The target is a DUF427 domain-containing protein from Aurantimonadaceae.

Target sequence: MTYASPAETRERITIEPSDRPVVVTFHDAVIASTKNSQILNEKGRDPVVYVPMGDVEMAFLEKTPKTTTCPFKGEASYWSISAEGAGAQDAIWAYESPREGVEAIAGHMAFDPRYFRVVVG

Starting binder sequence: RELEIEIPPEPRGDYSDVTFRVVFDGDVYEFRSILDDDGPDGPNSFEVLNATSDDRAEQIDIMFVLVDVVDEIRADPELRRRHIVIRVRPELVR

Computed backbone of the complex, before any changes:
């Protein structure tokens, strides 16, 4: 086994469901809105809000060939956004087959804070 | 057997776009750390830029070592100002 075990992952990462309203905007466009997010906390990192794909305006997004690997979470896939005459390359990611211990973020996306404003109410 | 890891200087401790060169048992790897979440201070995810081996298990074992090694270096302002070459045994990390 090469990825982290569930025990190793639990020492570094916690994921908590949240019913707080989340709104994600790109320039003036609302890209996502949900009350059903997953909040991922990782050692030494700021919390990351993961939004269900069903609550994301996927029509603005285009999946790209970029992938990255986290030894704890698995392989991430990336999307670019084009909206309001603007774009951001590889600015959204998801772990489409997350490793054991982080299954809660399956079917969810996260947004690069350099390009998106994520407001939790 | 040892991993040889070259870590470029990052005086600000922001390793969110840093290329690490790793040599292991004659294989050469280049990994680029990627910010895949809102974590400004260290690598938790990597893009494989170049590799002389496609041994996926070996690549992931190296990534574990990189996470641990960089966590230690970025906590020390003197170390992160330097170009660092470290040799570690990968079995000692897990």
């Amino acid at each position: 086994m090469t990825y982290a075990s569930p025990a190793e992952t639990r020492e570094r990462i916690t994921i908590e469901p949240s019913d707080r309203p989340v709104v994600v905007t790109f320039h003036d466009a609302v890209i996502a809105s949900t009350k059903n997010s997953q909040i991922l906390n990782e050692k030494g990192r700021d919390p990351v809000v993961y939004v269900p794909m069903g609550d994301v305006e996927m029509a603005f997004l285009e999946k790209t060939p970029k992938t990255t690997t986290c030894p704890f979470k698995g392989e991430a896939s990336y999307w670019s956004i084009s909206a309001e005459g603007a774009g951001a390359q590889d600015a959204i990611w998801a772990y489409e087959s997350p490793r054991e211990g982080v299954e809660a973020i399956a079917g969810h996306m996260a947004f690069d804070p350099r390009y998106f404003r994520v407001v939790v109410g | 057997r040892e991993l040889e890891i070259e870590i470029p200087p990052e005086p600000r401790g922001d390793y969110s776009d840093v290329t690490f060169r790793v040599v292991f048992d004659g294989d050469v790897y280049e990994f680029r750390s990627i910010l895949d979440d809102d974590g400004p201070d260290g690598p938790n995810s990597f893009e494989v830029l170049n590799a002389t081996s496609d041994d996926r298990a070996e690549q992931i074992d190296i990534m574990f070592v990189l996470v641990d090694v960089v966590d230690e270096i970025r906590a020390d302002p003197e170390l992160r100002r330097r170009h660092i070459v470290i040799r570690v045994r990968p079995e000692l990390v897990r």

Every structure described here, and every gain, loss or lack of change in binding, is a computed estimate rather than a measurement.

What does V67A, in the binder's first helix, do to binding? Predicted affinity is lower. V67 only grazes the target's R12 and P71, yet with alanine the binder can no longer be placed reliably. Such light contact hardly explains the loss, though the branched side chain may help seat the helix.

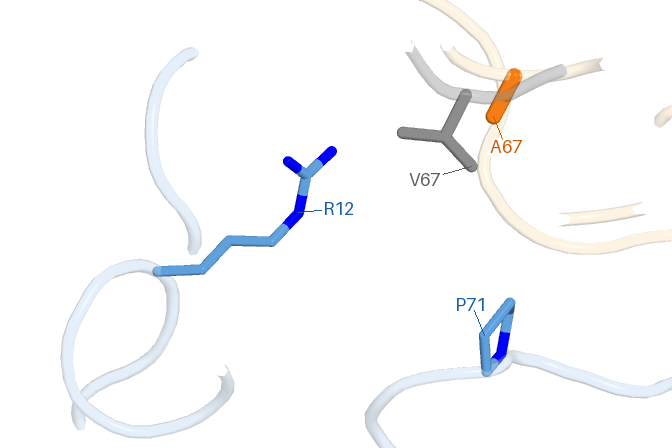
Binder substitution V67A is shown beside target R12 and P71, with the old side chain gray, the new one orange and target residues blue. Only one of the repeated predictions is pictured each time, with dashes for its possible hydrogen bonds; the discussion ignores those that don't recur across predictions.

What happens when R56E reverses a charge earlier in that helix? Predicted affinity is about the same. The arginine lies against the target's T69 and hydrogen-bonds to it, whereas the glutamate makes no lasting contact. A hydrogen bond can apparently be present without contributing much, perhaps because water serves as an equally good partner.

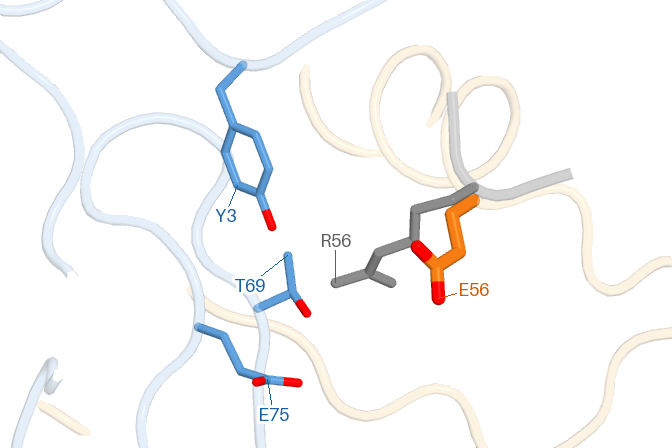
Binder substitution R56E is shown with target Y3, T69 and E75.

How does the binder respond to R56M/R74K, both in the same helix? The pair scores level with the parent sequence. Methionine gives up the contact with target T69, and lysine loses the faint touch that R74 makes on target G44. Position 56 again looks tolerant, and the starting design remains the parent sequence.

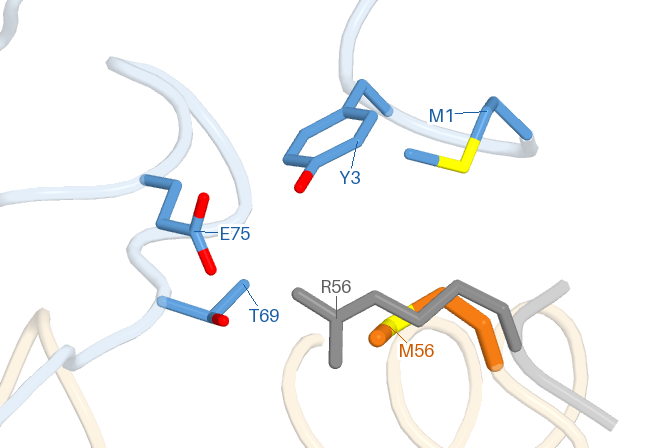
Binder substitution R56M is shown with target M1, Y3, T69 and E75.

What comes of D38Q, in the loop between the binder's third and fourth strands? It brings a predicted gain. The aspartate rests against the target's P113 but also sits near the target's D46, placing like charges together. The neutral glutamine merely brushes target R45, so relief of repulsion is a likelier explanation than any new attraction. D38Q becomes part of the parent sequence.

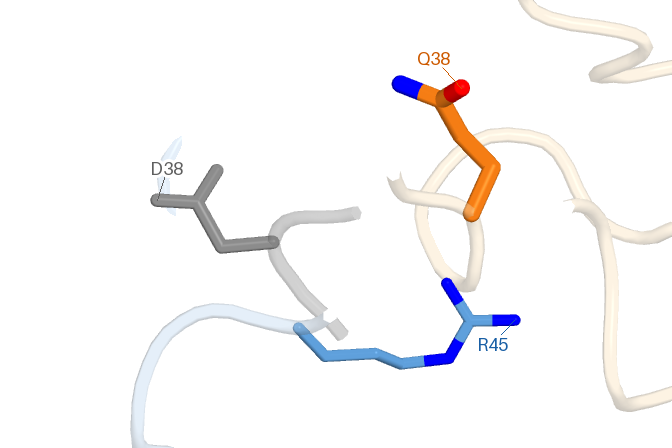
Binder substitution D38Q is shown near target R45, with the old binder laid onto the new pose.

Now take N44W/D61L, with one substitution in that loop and one in the helix: what follows? Predicted affinity is far lower. In the parent sequence, N44 hydrogen-bonds to target E42 and nestles against E42 and R45, while D61 touches target M1. The variant has no dependable pose. Tryptophan may be too bulky for this polar spot, but its effect cannot be separated from that of the leucine.

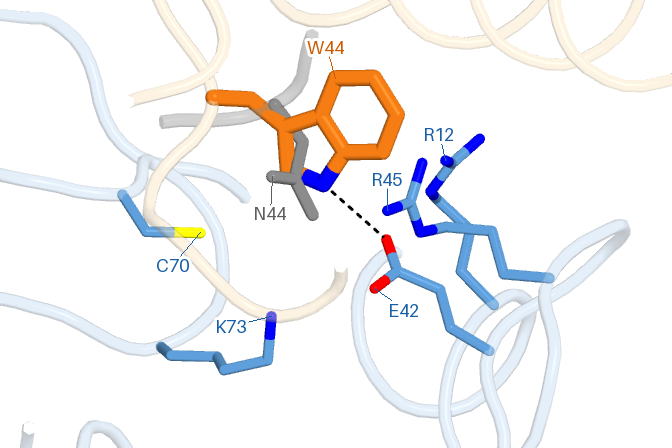
Binder substitution N44W is shown with target R12, E42, R45, C70 and K73.

Where does F46Q/R94N, changing the fourth strand and the binder's last residue, leave the design? It scores far below the parent sequence, and its placement becomes uncertain. F46 pairs backbone to backbone with target T69. R94 hydrogen-bonds to the backbone of target T2 and Y3 and forms a salt bridge with E8. Asparagine lacks arginine's reach and charge, and glutamine may support the strand less well than an aromatic ring, so either could be responsible.

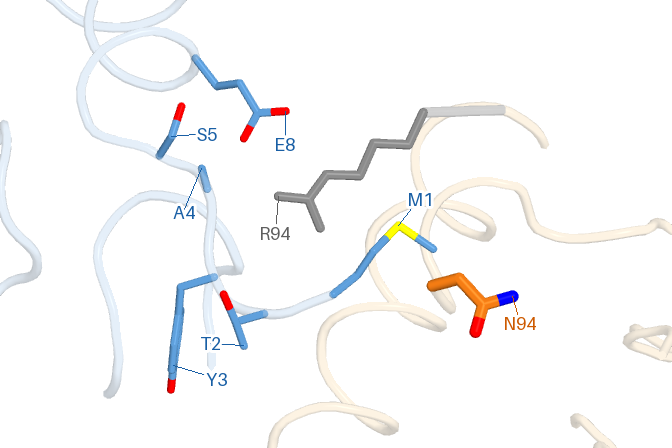
Binder substitution R94N is shown with target M1 through S5 and E8, with the variant laid onto the earlier design's pose.

What if N44G removes the loop's asparagine side chain altogether? Predicted binding is essentially unchanged. The hydrogen bond to target E42 goes, leaving glycine only lightly touching target R45, T69, C70 and P71. Elsewhere, binder V67 settles against target P71, while binder F64 loses target Y3. The asparagine seems dispensable, although these adjustments may mask a cost. The parent sequence keeps N44.

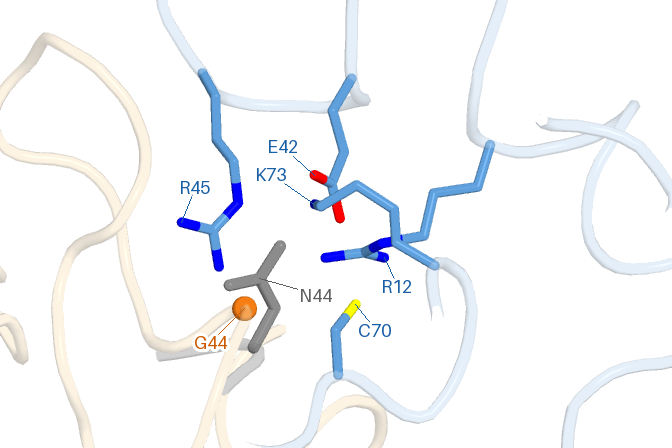
Binder substitution N44G is shown with target R12, E42, R45, C70 and K73.

And what about N44Q, which lengthens the same side chain by one carbon? This is predicted to weaken binding. Glutamine still lies against target E42 and R45, but it does not make the hydrogen bond. Glycine loses that bond without penalty, so the better inference is that extra length fits poorly here. That reading is also consistent with the tryptophan round.

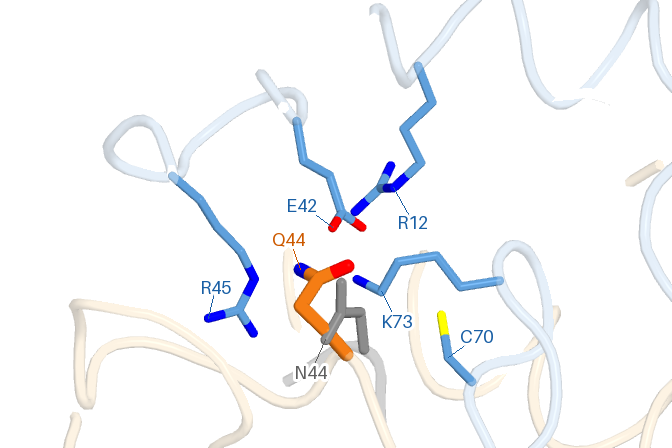
Binder substitution N44Q is shown with target R12, E42, R45, C70 and K73.

How does M63F fare in the middle of the helix? The result is a predicted loss. Methionine touches both T69 and P71 of the target, while phenylalanine keeps only P71 and the binder shifts. Binder Q38, G39 and P40 find new contacts with target R114, R45 and Y78 respectively, as binder I34 leaves target T68 and binder D36 no longer lies against target W93. A flexible chain probably follows this surface better than a rigid ring.

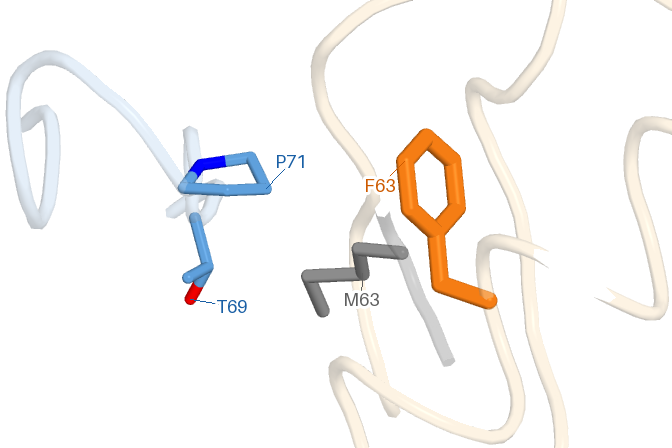
Binder substitution M63F is shown with target T69 and P71.

What is the effect of F46N/A57L, in the fourth strand and the helix? Predicted affinity falls sharply, and no reliable arrangement of the complex emerges. The parent sequence has F46 paired with the backbone of target T69 and A57 just reaching target M1 and T2. Asparagine tends to be a poor strand former, and leucine could crowd the start of the target chain. This round cannot tell those possibilities apart.

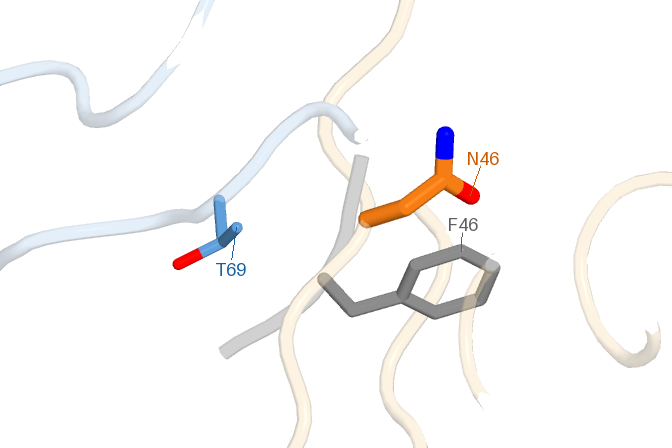
Binder substitution F46N is shown with target T69, with the variant laid onto the earlier design's pose.

What do we get from F46L/R94Q, a different pair at the strand and tail positions? It scores far below the parent sequence, with the binding mode unresolved. Leucine keeps position 46 hydrophobic but removes the ring. Glutamine can donate hydrogen bonds but cannot reproduce the salt bridge from R94 to target E8. Every variant that replaces F46 or R94 has a large predicted loss, yet neither position is changed alone.

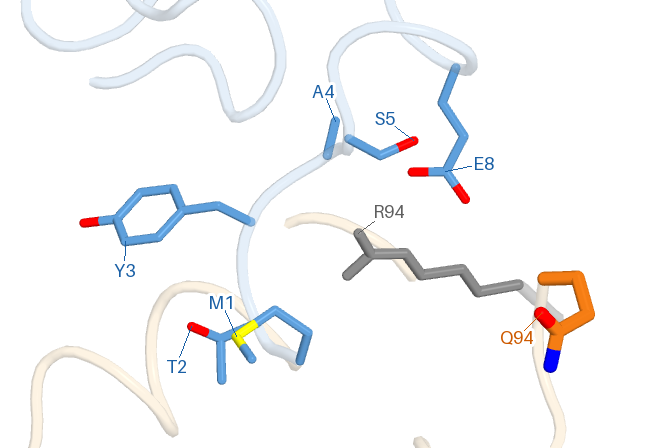
Binder substitution R94Q is shown with target M1 through S5 and E8.

How about E47V/I60Q, again in the fourth strand and the helix? The pair is predicted to weaken binding greatly, and the pose becomes doubtful. E47 only skims target K66, T67 and T68, whereas I60 sits against target T2 and Y3. Putting a polar amide where a hydrocarbon meets the tyrosine is a plausible cause, although losing a negative charge near K66 could also matter.

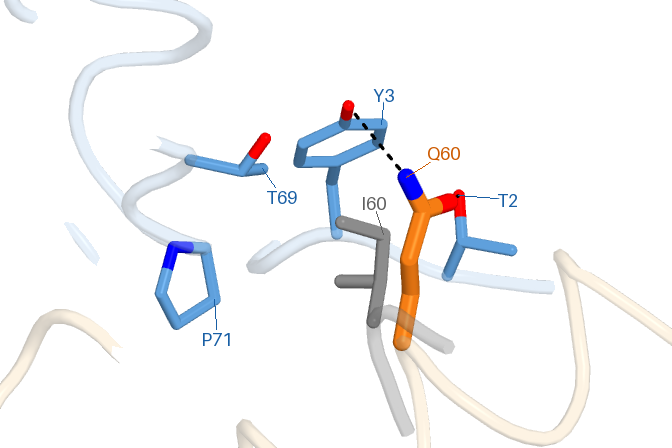
Binder substitution I60Q is shown with target T2, Y3, T69 and P71.

What does D17V do in the binder's second strand? Predicted affinity is higher, although neither residue has a lasting contact with the target. The differences appear elsewhere. Binder P40 meets target W93, and binder D41 forms a salt bridge with target R45. Binder I34 and D36 lose their packing against target T68 and W93, and binder D37 trades one acidic target neighbor, E42, for another, D46. Valine suits strands and may act through the binder's fold, but the contacts do not establish this. D17V is carried forward alongside D38Q.

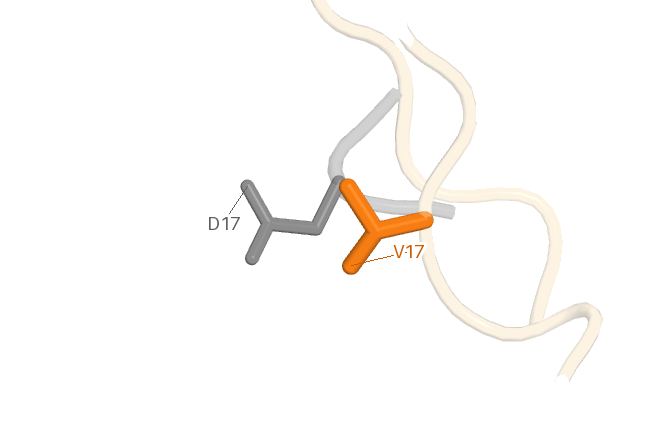
Binder substitution D17V is shown, with no target residue close enough to be drawn.

What does R56E do in this updated parent sequence? Once more, predicted affinity hardly moves. The hydrogen bond and packing with target T69 disappear, and the glutamate only brushes target Y3. The same result in two backgrounds strengthens the case that the arginine is optional, though the parent sequence retains it.

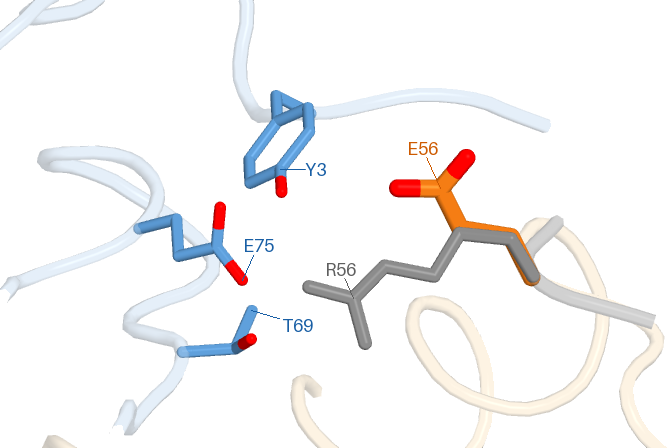
Binder substitution R56E is shown with target Y3, T69 and E75.

What happens with I34R/D61E, in the third strand and the helix? There is a large predicted gain, which the direct contacts do not explain. By now I34 has no lasting target contact, and the arginine that replaces it sits near the like-charged target R114. Position 61 goes from grazing target T2 to no regular contact.

Elsewhere, binder P40 gains packing against target Y78, binder P43 makes a backbone hydrogen bond to target R45, and binder R94 gains a hydrogen bond to the backbone of target Y3, while binder N44 parts from target E42. The benefit may come from a better-seated loop and tail, but neither substitution can be credited alone. Both enter the parent sequence.

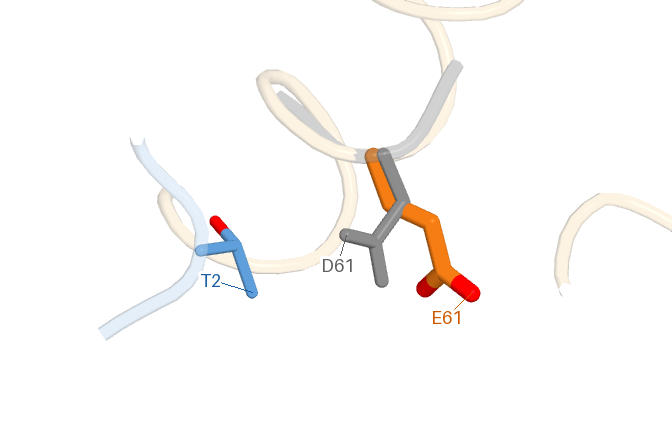
Binder substitution D61E is shown with target T2.

How does the loop respond to P43F? The variant scores below the parent sequence. Like proline, phenylalanine lies against target R45 and keeps the backbone hydrogen bond to it, and it also reaches target G44. However, binder D37 loses its packing against target D46, and binder D71 loses its salt bridge with target R12. Proline restricts the backbone, which may hold the loop in a shape worth more than the added contact.

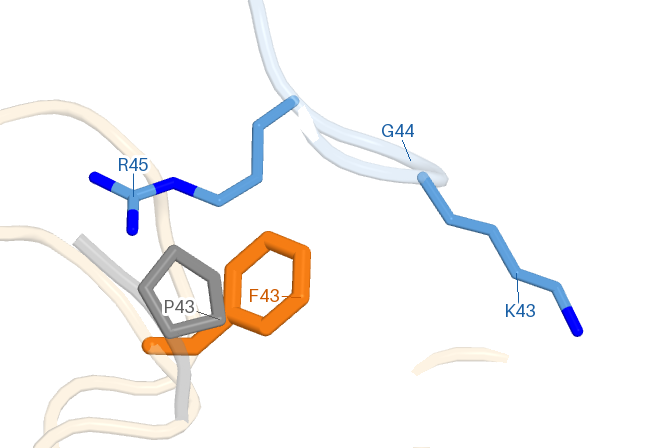
Binder substitution P43F is shown with target K43, G44 and R45.

What is the result of F64H/R74V, both in the helix? Predicted affinity is much lower. F64 lies among target Y3, A4, P71 and F72. Histidine keeps A4 and P71 and hydrogen-bonds to the backbone of T2, but loses both aromatic partners. Valine cannot make the hydrogen bond that R74 now donates to the backbone of target G44. In the loop, binder P40 gains target V48, but binder D37 loses its salt bridge with target R45 and its hydrogen bond to the backbone of D46. A polar ring probably suits the hydrophobic patch poorly, though R74V may share the blame.

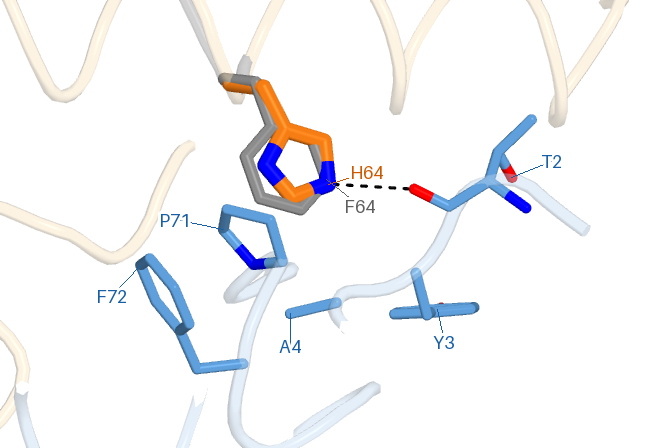
Binder substitution F64H is shown with target T2, Y3, A4, P71 and F72.

The best design overall carries D17V/I34R/D38Q/D61E. It scores far above the starting design in predicted affinity, and its interface is modelled with confidence.

Final binder sequence: RELEIEIPPEPRGDYSVVTFRVVFDGDVYEFRSRLDDQGPDGPNSFEVLNATSDDRAEQIEIMFVLVDVVDEIRADPELRRRHIVIRVRPELVR

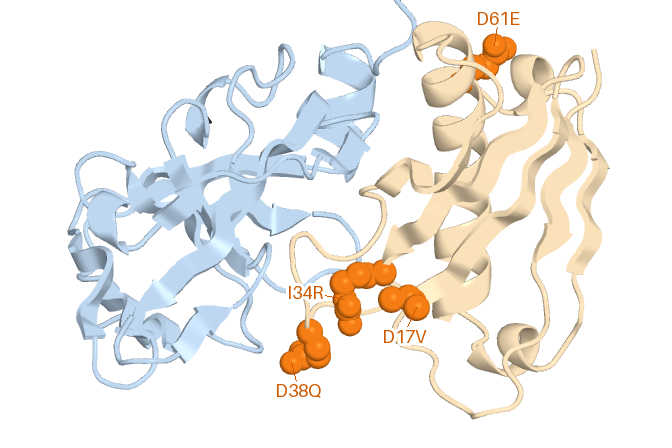
The whole final complex is shown with the target pale blue, the binder pale orange and the side chains that differ from the start as orange spheres.

So what does this target want from a binder? The predictions favor a hydrophobic helix face against the target's T2, Y3, A4, T69, P71 and F72. On the binder, that means isoleucine at 60, flexible methionine at 63, phenylalanine at 64 and valine at 67. Beside them, F46 pairs with the backbone of target T69 and touches P71. Polar contacts surround this patch, with binder R94 reaching target E8 and the backbone of T2 and Y3, binder D71 meeting target R12, and binder R74 meeting target G44. The evidence for 63 and 67 comes from single substitutions, while that for 46, 60, 64, 74 and 94 comes only from pairs.

In the binder's loop, the predictions favor neutral glutamine at 38, proline at 43 and a small residue at 44. This accompanies an arrangement in which binder D37 pairs with target R45, and binder P40 and D41 cover the target's aromatic Y78, W93 and Y95. Valine at 17 and the combination of arginine at 34 with glutamate at 61 are also favored, apparently for indirect reasons, while position 56 tolerates varied chemistry. The predictions argue against an acid at 38 near target D46, added bulk at 43 or 44, a rigid ring at 63 and a smaller side chain at 67, and, less certainly, against polar replacements in the hydrophobic patch or loss of the terminal arginine.